Engineer: The target is an HPt (histidine-containing phosphotransfer) domain-containing protein from Micrococcaceae: MSPFDGLPPVPAIPYDDDTVPLLDSAVLHRLYEDLDNDEGVWKVFIRDFVALLPSRLESLRLAMTTGDSAGAMAAVLSLKTSSQMVGAERLADLALELERLIRQKAFDGDPSVVLPRLAAGCLVQIKQCAHQTRFFLELHL

The starting minibinder is: SEEERERIAFLFTLLAAKRILRRLEDGEEEEEGVREDLEVLIEDLAENMREEAERIISEMLEAALKRMKR

Here is the predicted structure of the unmutated complex.
């Protein structure tokens, strides 16, 4: 047992499924097929997803830190659906879990208090996953 | 060009809606959650495209719900 096992848990997105890939190549290939094997349009989809990630993450952060429940839900759903389209399955799973937490915490408490706490606990992991996801998607460009 | 990027964003939105509705028909999603996902897809579009996207996606949703009522 490592010495790190004795540290108290930090409230964060629970993510313990090592089998979820950062990028599911089958999903990305299915997108290619749905675009009639048009590599040019397919690469634009990938490039646009990568280009929008910083603004999507900033919109999510801003909504959460200001207690804007509706804005936070919109931003996290946008992140989830766009990630699913390009096969960014780990990022999509993190967005899904954050969606669940936003829904639960906004129902149970004051959004101006609970959402900034969730952001502090969750957004570093989401940003790190987004950075890794971007790296692997860019290999296809 | 900006017009080309807007058309591709519109295509993305319709493809995403189609996949979400496929999951609804397969029983993998709930209707209320699907409606929320579709609304966000439409809101992510440039304002001048939202009305047409909403009309098309609403028709797709109604068709999917009719197929499920059988």
């Amino acid at each position: 047992m490592s010495p790190f096992d004795g540290l108290p848990p930090v409230p964060a997105i629970p993510y313990d499924d090592d089998t979820v890939p950062l990028l599911d190549s089958a999903v990305l290939h299915r997108l290619y097929e749905d675009l009639d094997n048009d590599e040019g349009v397919w690469k634009v989809f990938i490039r646009d997803f990568v280009a929008l990630l910083p603004s999507r993450l900033e919109s999510l952060r801003l909504a959460m830190t200001t207690g804007d429940s509706a804005g936070a839900m919109a931003a996290v759903l946008s992140l989830k659906t766009s990630s699913q389209m390009v096969g960014a399955e780990r990022l999509a799973d993190l967005a899904l879990e954050l969606e669940r937490l936003i829904r639960q915490k906004a129902f149970d408490g004051d959004p101006s208090v609970v959402l900034p706490r969730l952001a502090a606990g969750c957004l570093v992991q989401i940003k790190q996953c987004a950075h890794q996801t971007r790296f692997f998607l860019e290999l296809h460009l | 060009s900006e017009e080309e990027r807007e058309r591709i964003a519109f295509l993305f939105t319709l493809l995403a809606a189609k996949r979400i509705l496929r999951r609804l028909e397969d029983g993998e999603e709930e209707e209320e959650g699907v409606r929320e996902d579709l609304e966000v897809l439409i809101e992510d579009l440039a304002e001048n495209m939202r009305e047409e996207a909403e009309r098309i996606i609403s028709e797709m949703l109604e068709a999917a719900l009719k197929r499920m009522k059988r």

Analyst: Every structure and binding outcome here comes from a model, not a measurement.

Engineer: The first step is D37→S. In the binder's second helix, D37 forms a salt bridge with target K80 and rests against T81. Does the variant hold on as well as before?

Analyst: Yes, and far better, by prediction, so it becomes the current lead. S37 only grazes the target, while binder E29 takes over the K80 bridge and binder L41 meets T81. A smaller residue probably lets its neighbours settle closer.

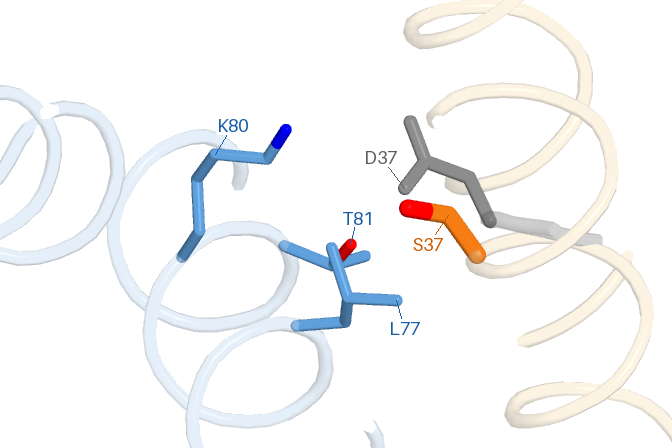
D37→S beside target L77, K80 and T81, with the old side chain gray, the new one orange and target residues blue. Here and below, any dashes link polar atoms that lie close in one sampled model; the description keeps to bonds found in a majority of the models.

Engineer: F12, in the first helix, lies against target F45, S82 and M85. Does F12→D impair binding?

Analyst: Yes, predicted binding is severely impaired. No reliable bound arrangement emerges. Aspartate probably suits this greasy patch poorly, and target D48 may repel it.

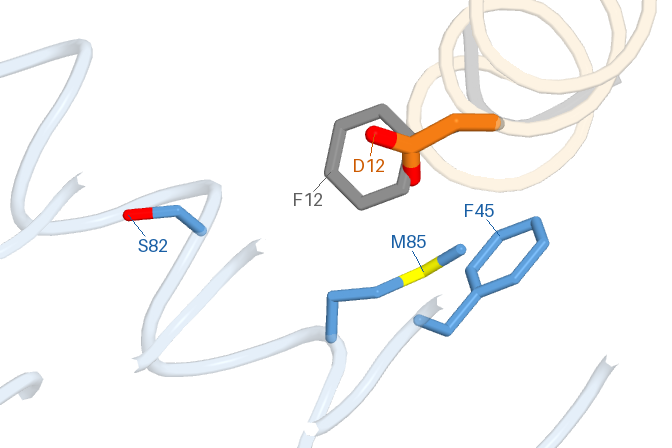
F12→D with target F45, S82 and M85.

Engineer: Do L15→V, R22→Q and D44→P together make a better binder? L15 touches target D34 and M85, R22 has no stable partner, and binder D44 brushes target S78.

Analyst: No, a much poorer one in the model. V15 keeps only M85, Q22 and P44 make no lasting contact, and binder F12 loses S82. Proline may disturb the second helix, but the changes can't be separated.

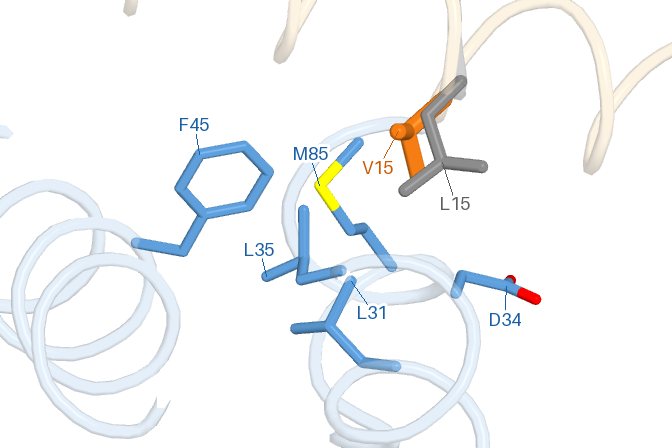
L15→V with target L31, D34, L35, F45 and M85.

Engineer: Imagine only L15→I, at that same contact with target D34 and M85. How would affinity compare?

Analyst: Predicted affinity is lower. Like valine, isoleucine keeps M85 but loses D34. Both branch close to the backbone, which suggests leucine's shape matters here.

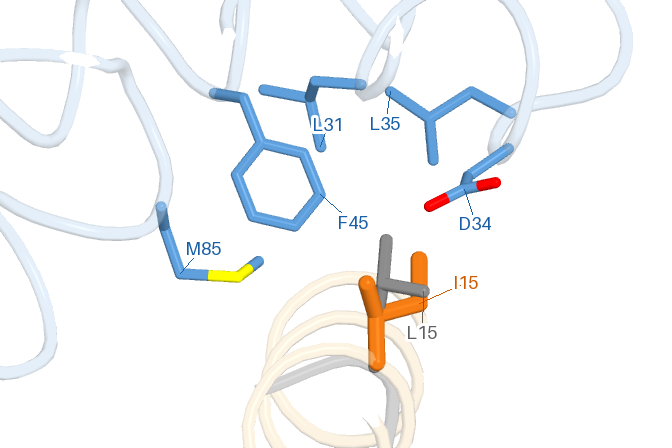
L15→I with target L31, D34, L35, F45 and M85.

Engineer: Next are F12→T, R22→Y and R23→N. F12 covers target F45, S82 and M85, R22 is free, and R23 skims target Q84. Does it hold on as well?

Analyst: No, its modelled hold is far weaker. T12 retains only F45, and Y22 and N23 find no partner. Binder I8 also loses F45, and L41 loses T81. Shortening residue 12 is a plausible cause, though not isolated.

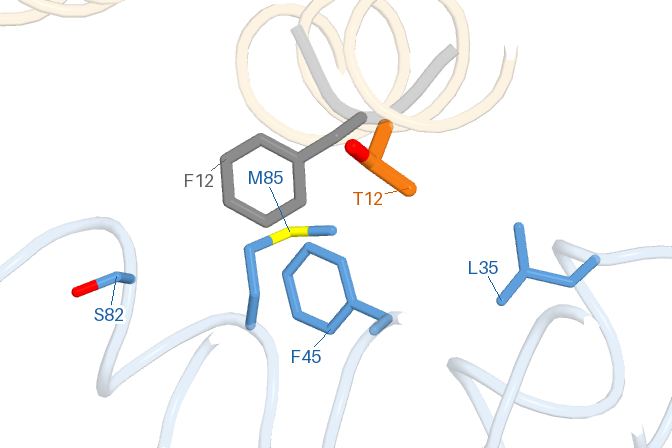
F12→T with target L35, F45, S82 and M85.

Engineer: Do A16→S, R22→E and E29→L impair binding? A16 lightly touches target T81 and M85, R22 is unpaired, and E29, in the loop, bridges to target K80.

Analyst: Yes, computed binding is impaired. S16 meets M85 and E22 pairs with target R30, but L29 loses K80 and binder R19 loses its hydrogen bond to M85's backbone. Those losses may outweigh the gains.

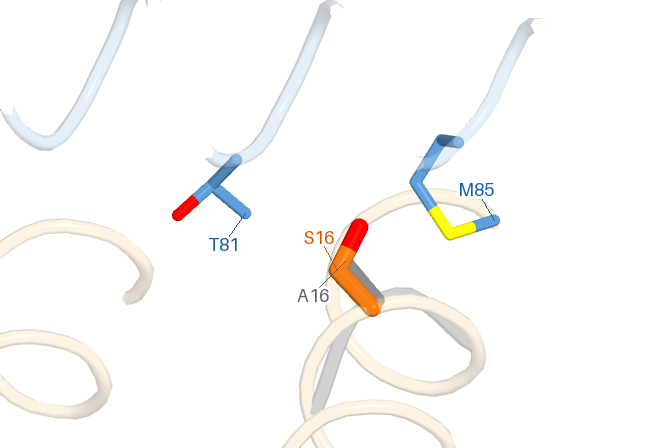
A16→S with target T81 and M85.

Engineer: S37 just reaches target L77, K80 and T81. Is the S37→Y version a better binder than the current lead?

Analyst: No, it's predicted to be far poorer, with no dependable placement on the target. Since serine also beats aspartate, there is probably little room here.

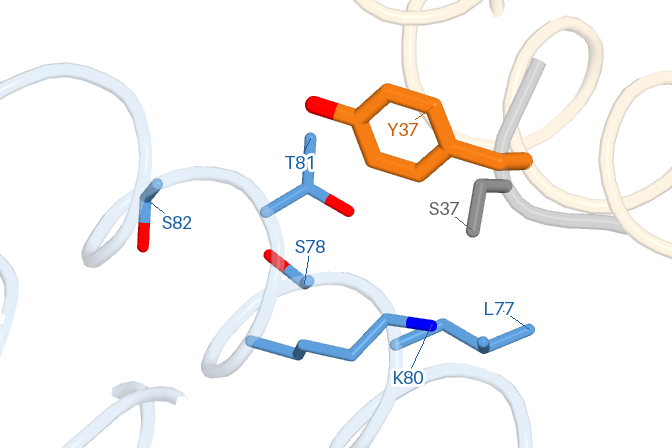
S37→Y with target L77, S78, K80, T81 and S82.

Engineer: How would affinity compare with I8→R, F12→Q and E29→Q? I8 sits against target V44 and F45, F12 against F45, S82 and M85, and E29 pairs with K80.

Analyst: Expected affinity is much lower, and the model can't settle on a complex. Hydrophobic packing and a salt bridge are altered together, so no single change takes the blame.

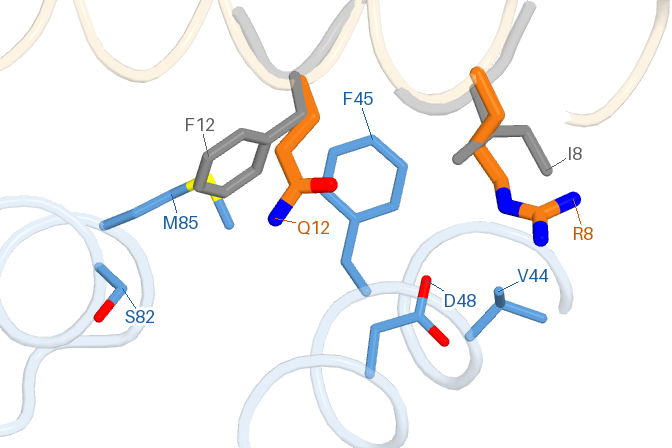
I8→R and F12→Q with target V44, F45, D48, S82 and M85.

Engineer: G33, in the second helix, hardly reaches target E99 and R103. Does G33→N hold on as well?

Analyst: Yes, about as well in the prediction, and the current lead stays. N33 hydrogen-bonds to R103, and binder E36 is no longer near the like-charged E99. The contacts don't explain why that brings no gain.

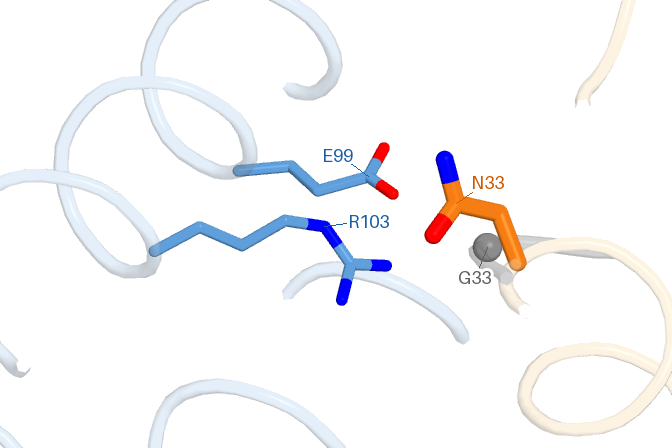
G33→N with target E99 and R103.

Engineer: Also in that helix, V40 nestles against target A74 and S78. Does V40→F impair binding?

Analyst: Yes, heavily, in the model. F40 touches A74 and L77, while binder I8 loses target V44 and F12 loses S82. The rigid ring may shift the whole binder.

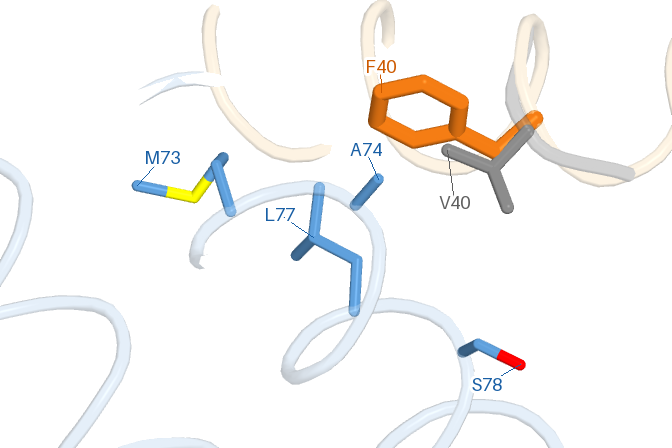
V40→F with target M73, A74, L77 and S78.

Engineer: Does F12→R, replacing the ring against target F45, S82 and M85, give a better binder?

Analyst: Yes, it's the better predicted binder and becomes the current lead. R12 gives up S82 and M85, and binder L41 loses T81, but R12 still lies along F45 and forms a salt bridge with target D48. Arginine likely succeeds by combining a long aliphatic stem with a positive tip, which aspartate, threonine and glutamine can't offer.

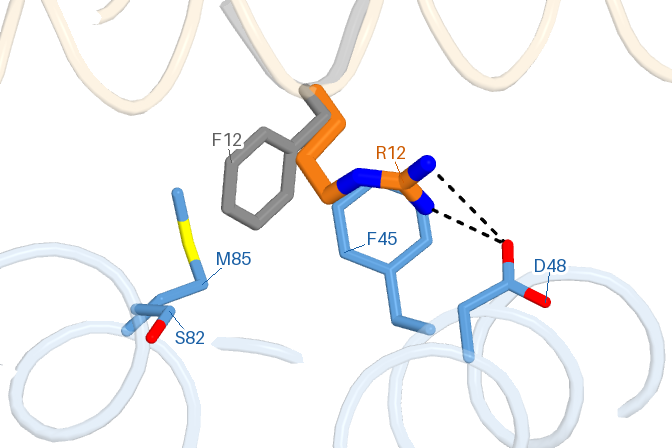
F12→R with target F45, D48, S82 and M85.

Engineer: R19, in the first helix, bridges to target D34, touches M85 and hydrogen-bonds to its backbone. How would affinity compare with R19→F?

Analyst: Computed affinity is far lower. F19 rests on target Q84 instead, and binder L15 gains L35. That apparently can't replace the salt bridge and hydrogen bond.

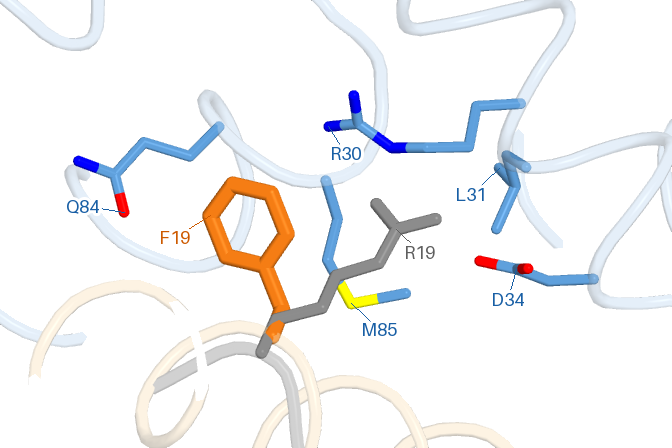
R19→F with target R30, L31, D34, Q84 and M85.

Engineer: V40 now contacts target A74, L77 and S78. Does V40→A hold on as well?

Analyst: No, it's predicted to hold less well. A40 only grazes A74 and L77, so it is probably too short to fill the space.

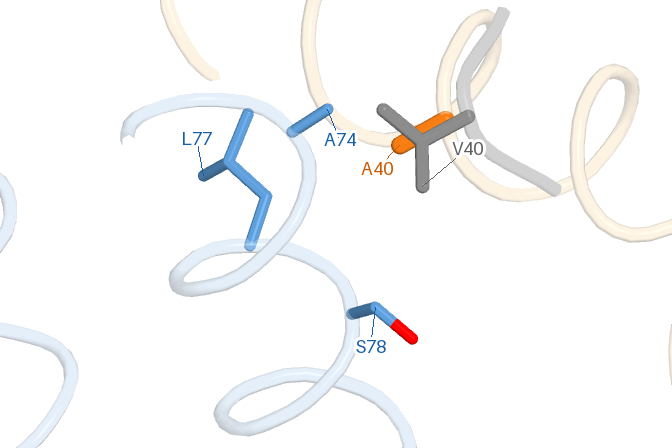
V40→A with target A74, L77 and S78.

Engineer: Do L11→M, A16→G and V40→Q impair binding? L11 contacts target L35 and F45, A16 brushes M85, and V40 meets A74, L77 and S78.

Analyst: No, they improve predicted binding, and all carry into the current lead. M11 keeps L35, G16 still skims M85, and Q40 lies against A74 and L77. Binder E29 now nestles against target K80 and L96, though near the like-charged E99. The loop may sit better, but this step can't assign credit.

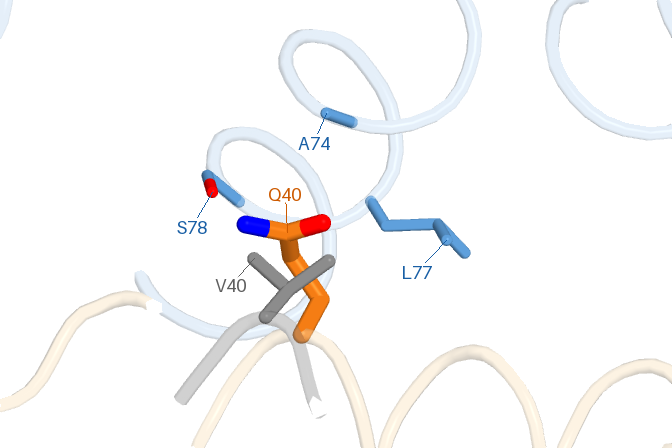
V40→Q with target A74, L77 and S78.

Engineer: With Q40 against target A74 and L77, does reverting it alone, Q40→V, make a better binder?

Analyst: No, a poorer one by prediction, so glutamine itself contributes. V40 regains S78, but binder E29 loses its packing against K80 and L96 and a hydrogen bond to target Q84. Longer than alanine or valine and more pliable than phenylalanine, glutamine may provide the spacing that seats the loop.

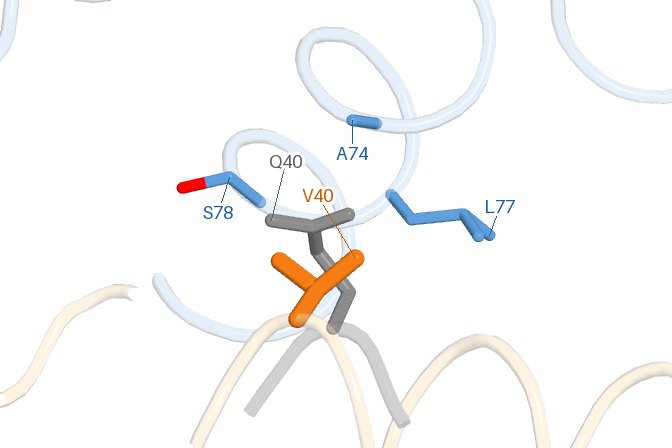
Q40→V with target A74, L77 and S78.

Engineer: E29 bridges to target K80, hydrogen-bonds to Q84, touches L96 and sits near E99. How would affinity compare with E29→Q alone?

Analyst: Modelled affinity is lower. Q29 only brushes K80 and Q84, and binder R19 loses its backbone hydrogen bond. Binder R23 and E32 gain bridges to target E89 and R103, without compensating. Pairing with K80 seems worth the repulsion from E99.

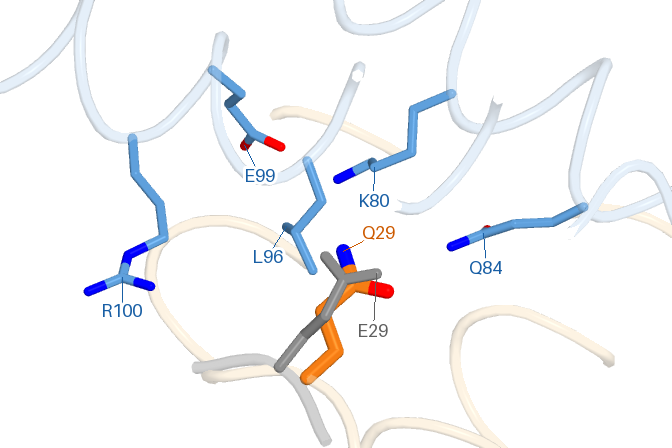
E29→Q with target K80, Q84, L96, E99 and R100.

Engineer: In the current lead, R19 touches target L31 as well as holding D34 and M85. With R19→F here, does it hold on as well?

Analyst: No, its predicted hold is again far weaker. F19 moves to target V27 and Q84. Binder L15 trades M85 for L35, R12 and R22 gain contacts, and E29 loses its packing against K80 and L96. Arginine's polar bonds probably help position the whole interface.

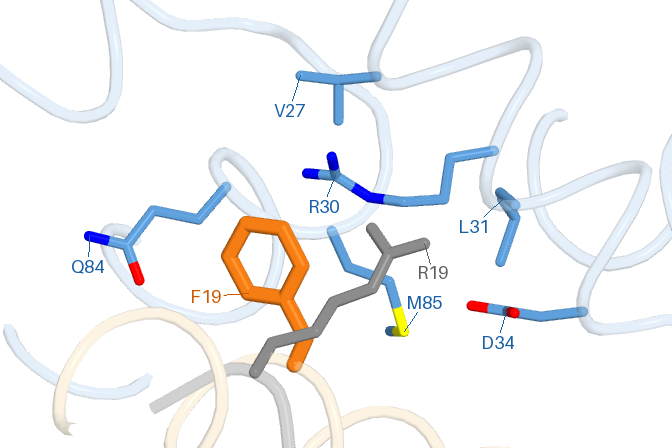
R19→F with target V27, R30, L31, D34, Q84 and M85.

Engineer: E36, in the second helix, bridges to target R103 near the like-charged E99. Does E36→I impair binding?

Analyst: Yes, predicted binding is badly impaired. I36 meets target A74 and L77, but the bridge is gone, binder R19 loses its packing on M85, and E29 loses packing on K80 and its Q84 bond. The charge pair likely steadies this end of the binder.

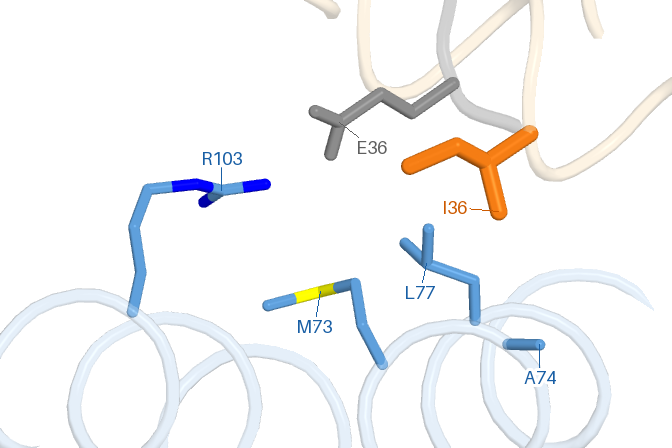
E36→I with target M73, A74, L77 and R103.

Engineer: Which design is best overall?

Analyst: The one carrying L11→M, F12→R, A16→G, D37→S and V40→Q. It is predicted to bind far better than the start, with a confidently modelled interface: SEEERERIAFMRTLLGAKRILRRLEDGEEEEEGVRESLEQLIEDLAENMREEAERIISEMLEAALKRMKR

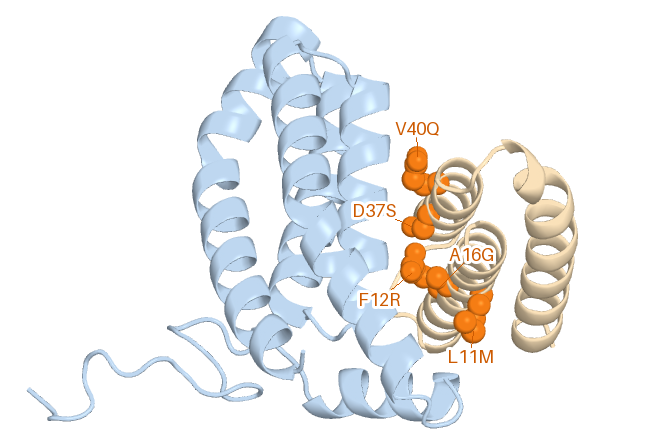
The final complex, with the target pale blue, the binder pale orange and side chains that differ from the start as orange spheres.

Engineer: What does this target want from a binder?

Analyst: The predictions favor hydrophobic contacts held in place by well-positioned charges. On the binder's first helix, I8 and M11 cover target V44, F45 and L35, though neither is tested alone. Position 12 does best as arginine, spanning target F45 and D48, and 15 as leucine against D34 and M85. Position 19 favors arginine for target D34 and the M85 backbone. In the loop and second helix, glutamates at 29 and 36 pair with target K80 and R103. Position 37 favors a small serine, which finally hydrogen-bonds to K80, and 40 a flexible glutamine against A74 and L77.

The predictions disfavor aspartate at 12 or 37, isoleucine at 15, aromatic rings at 19, 37 or 40, alanine at 40, and removing the charge at 29 or 36. An added contact is not enough in itself, especially when it unseats others.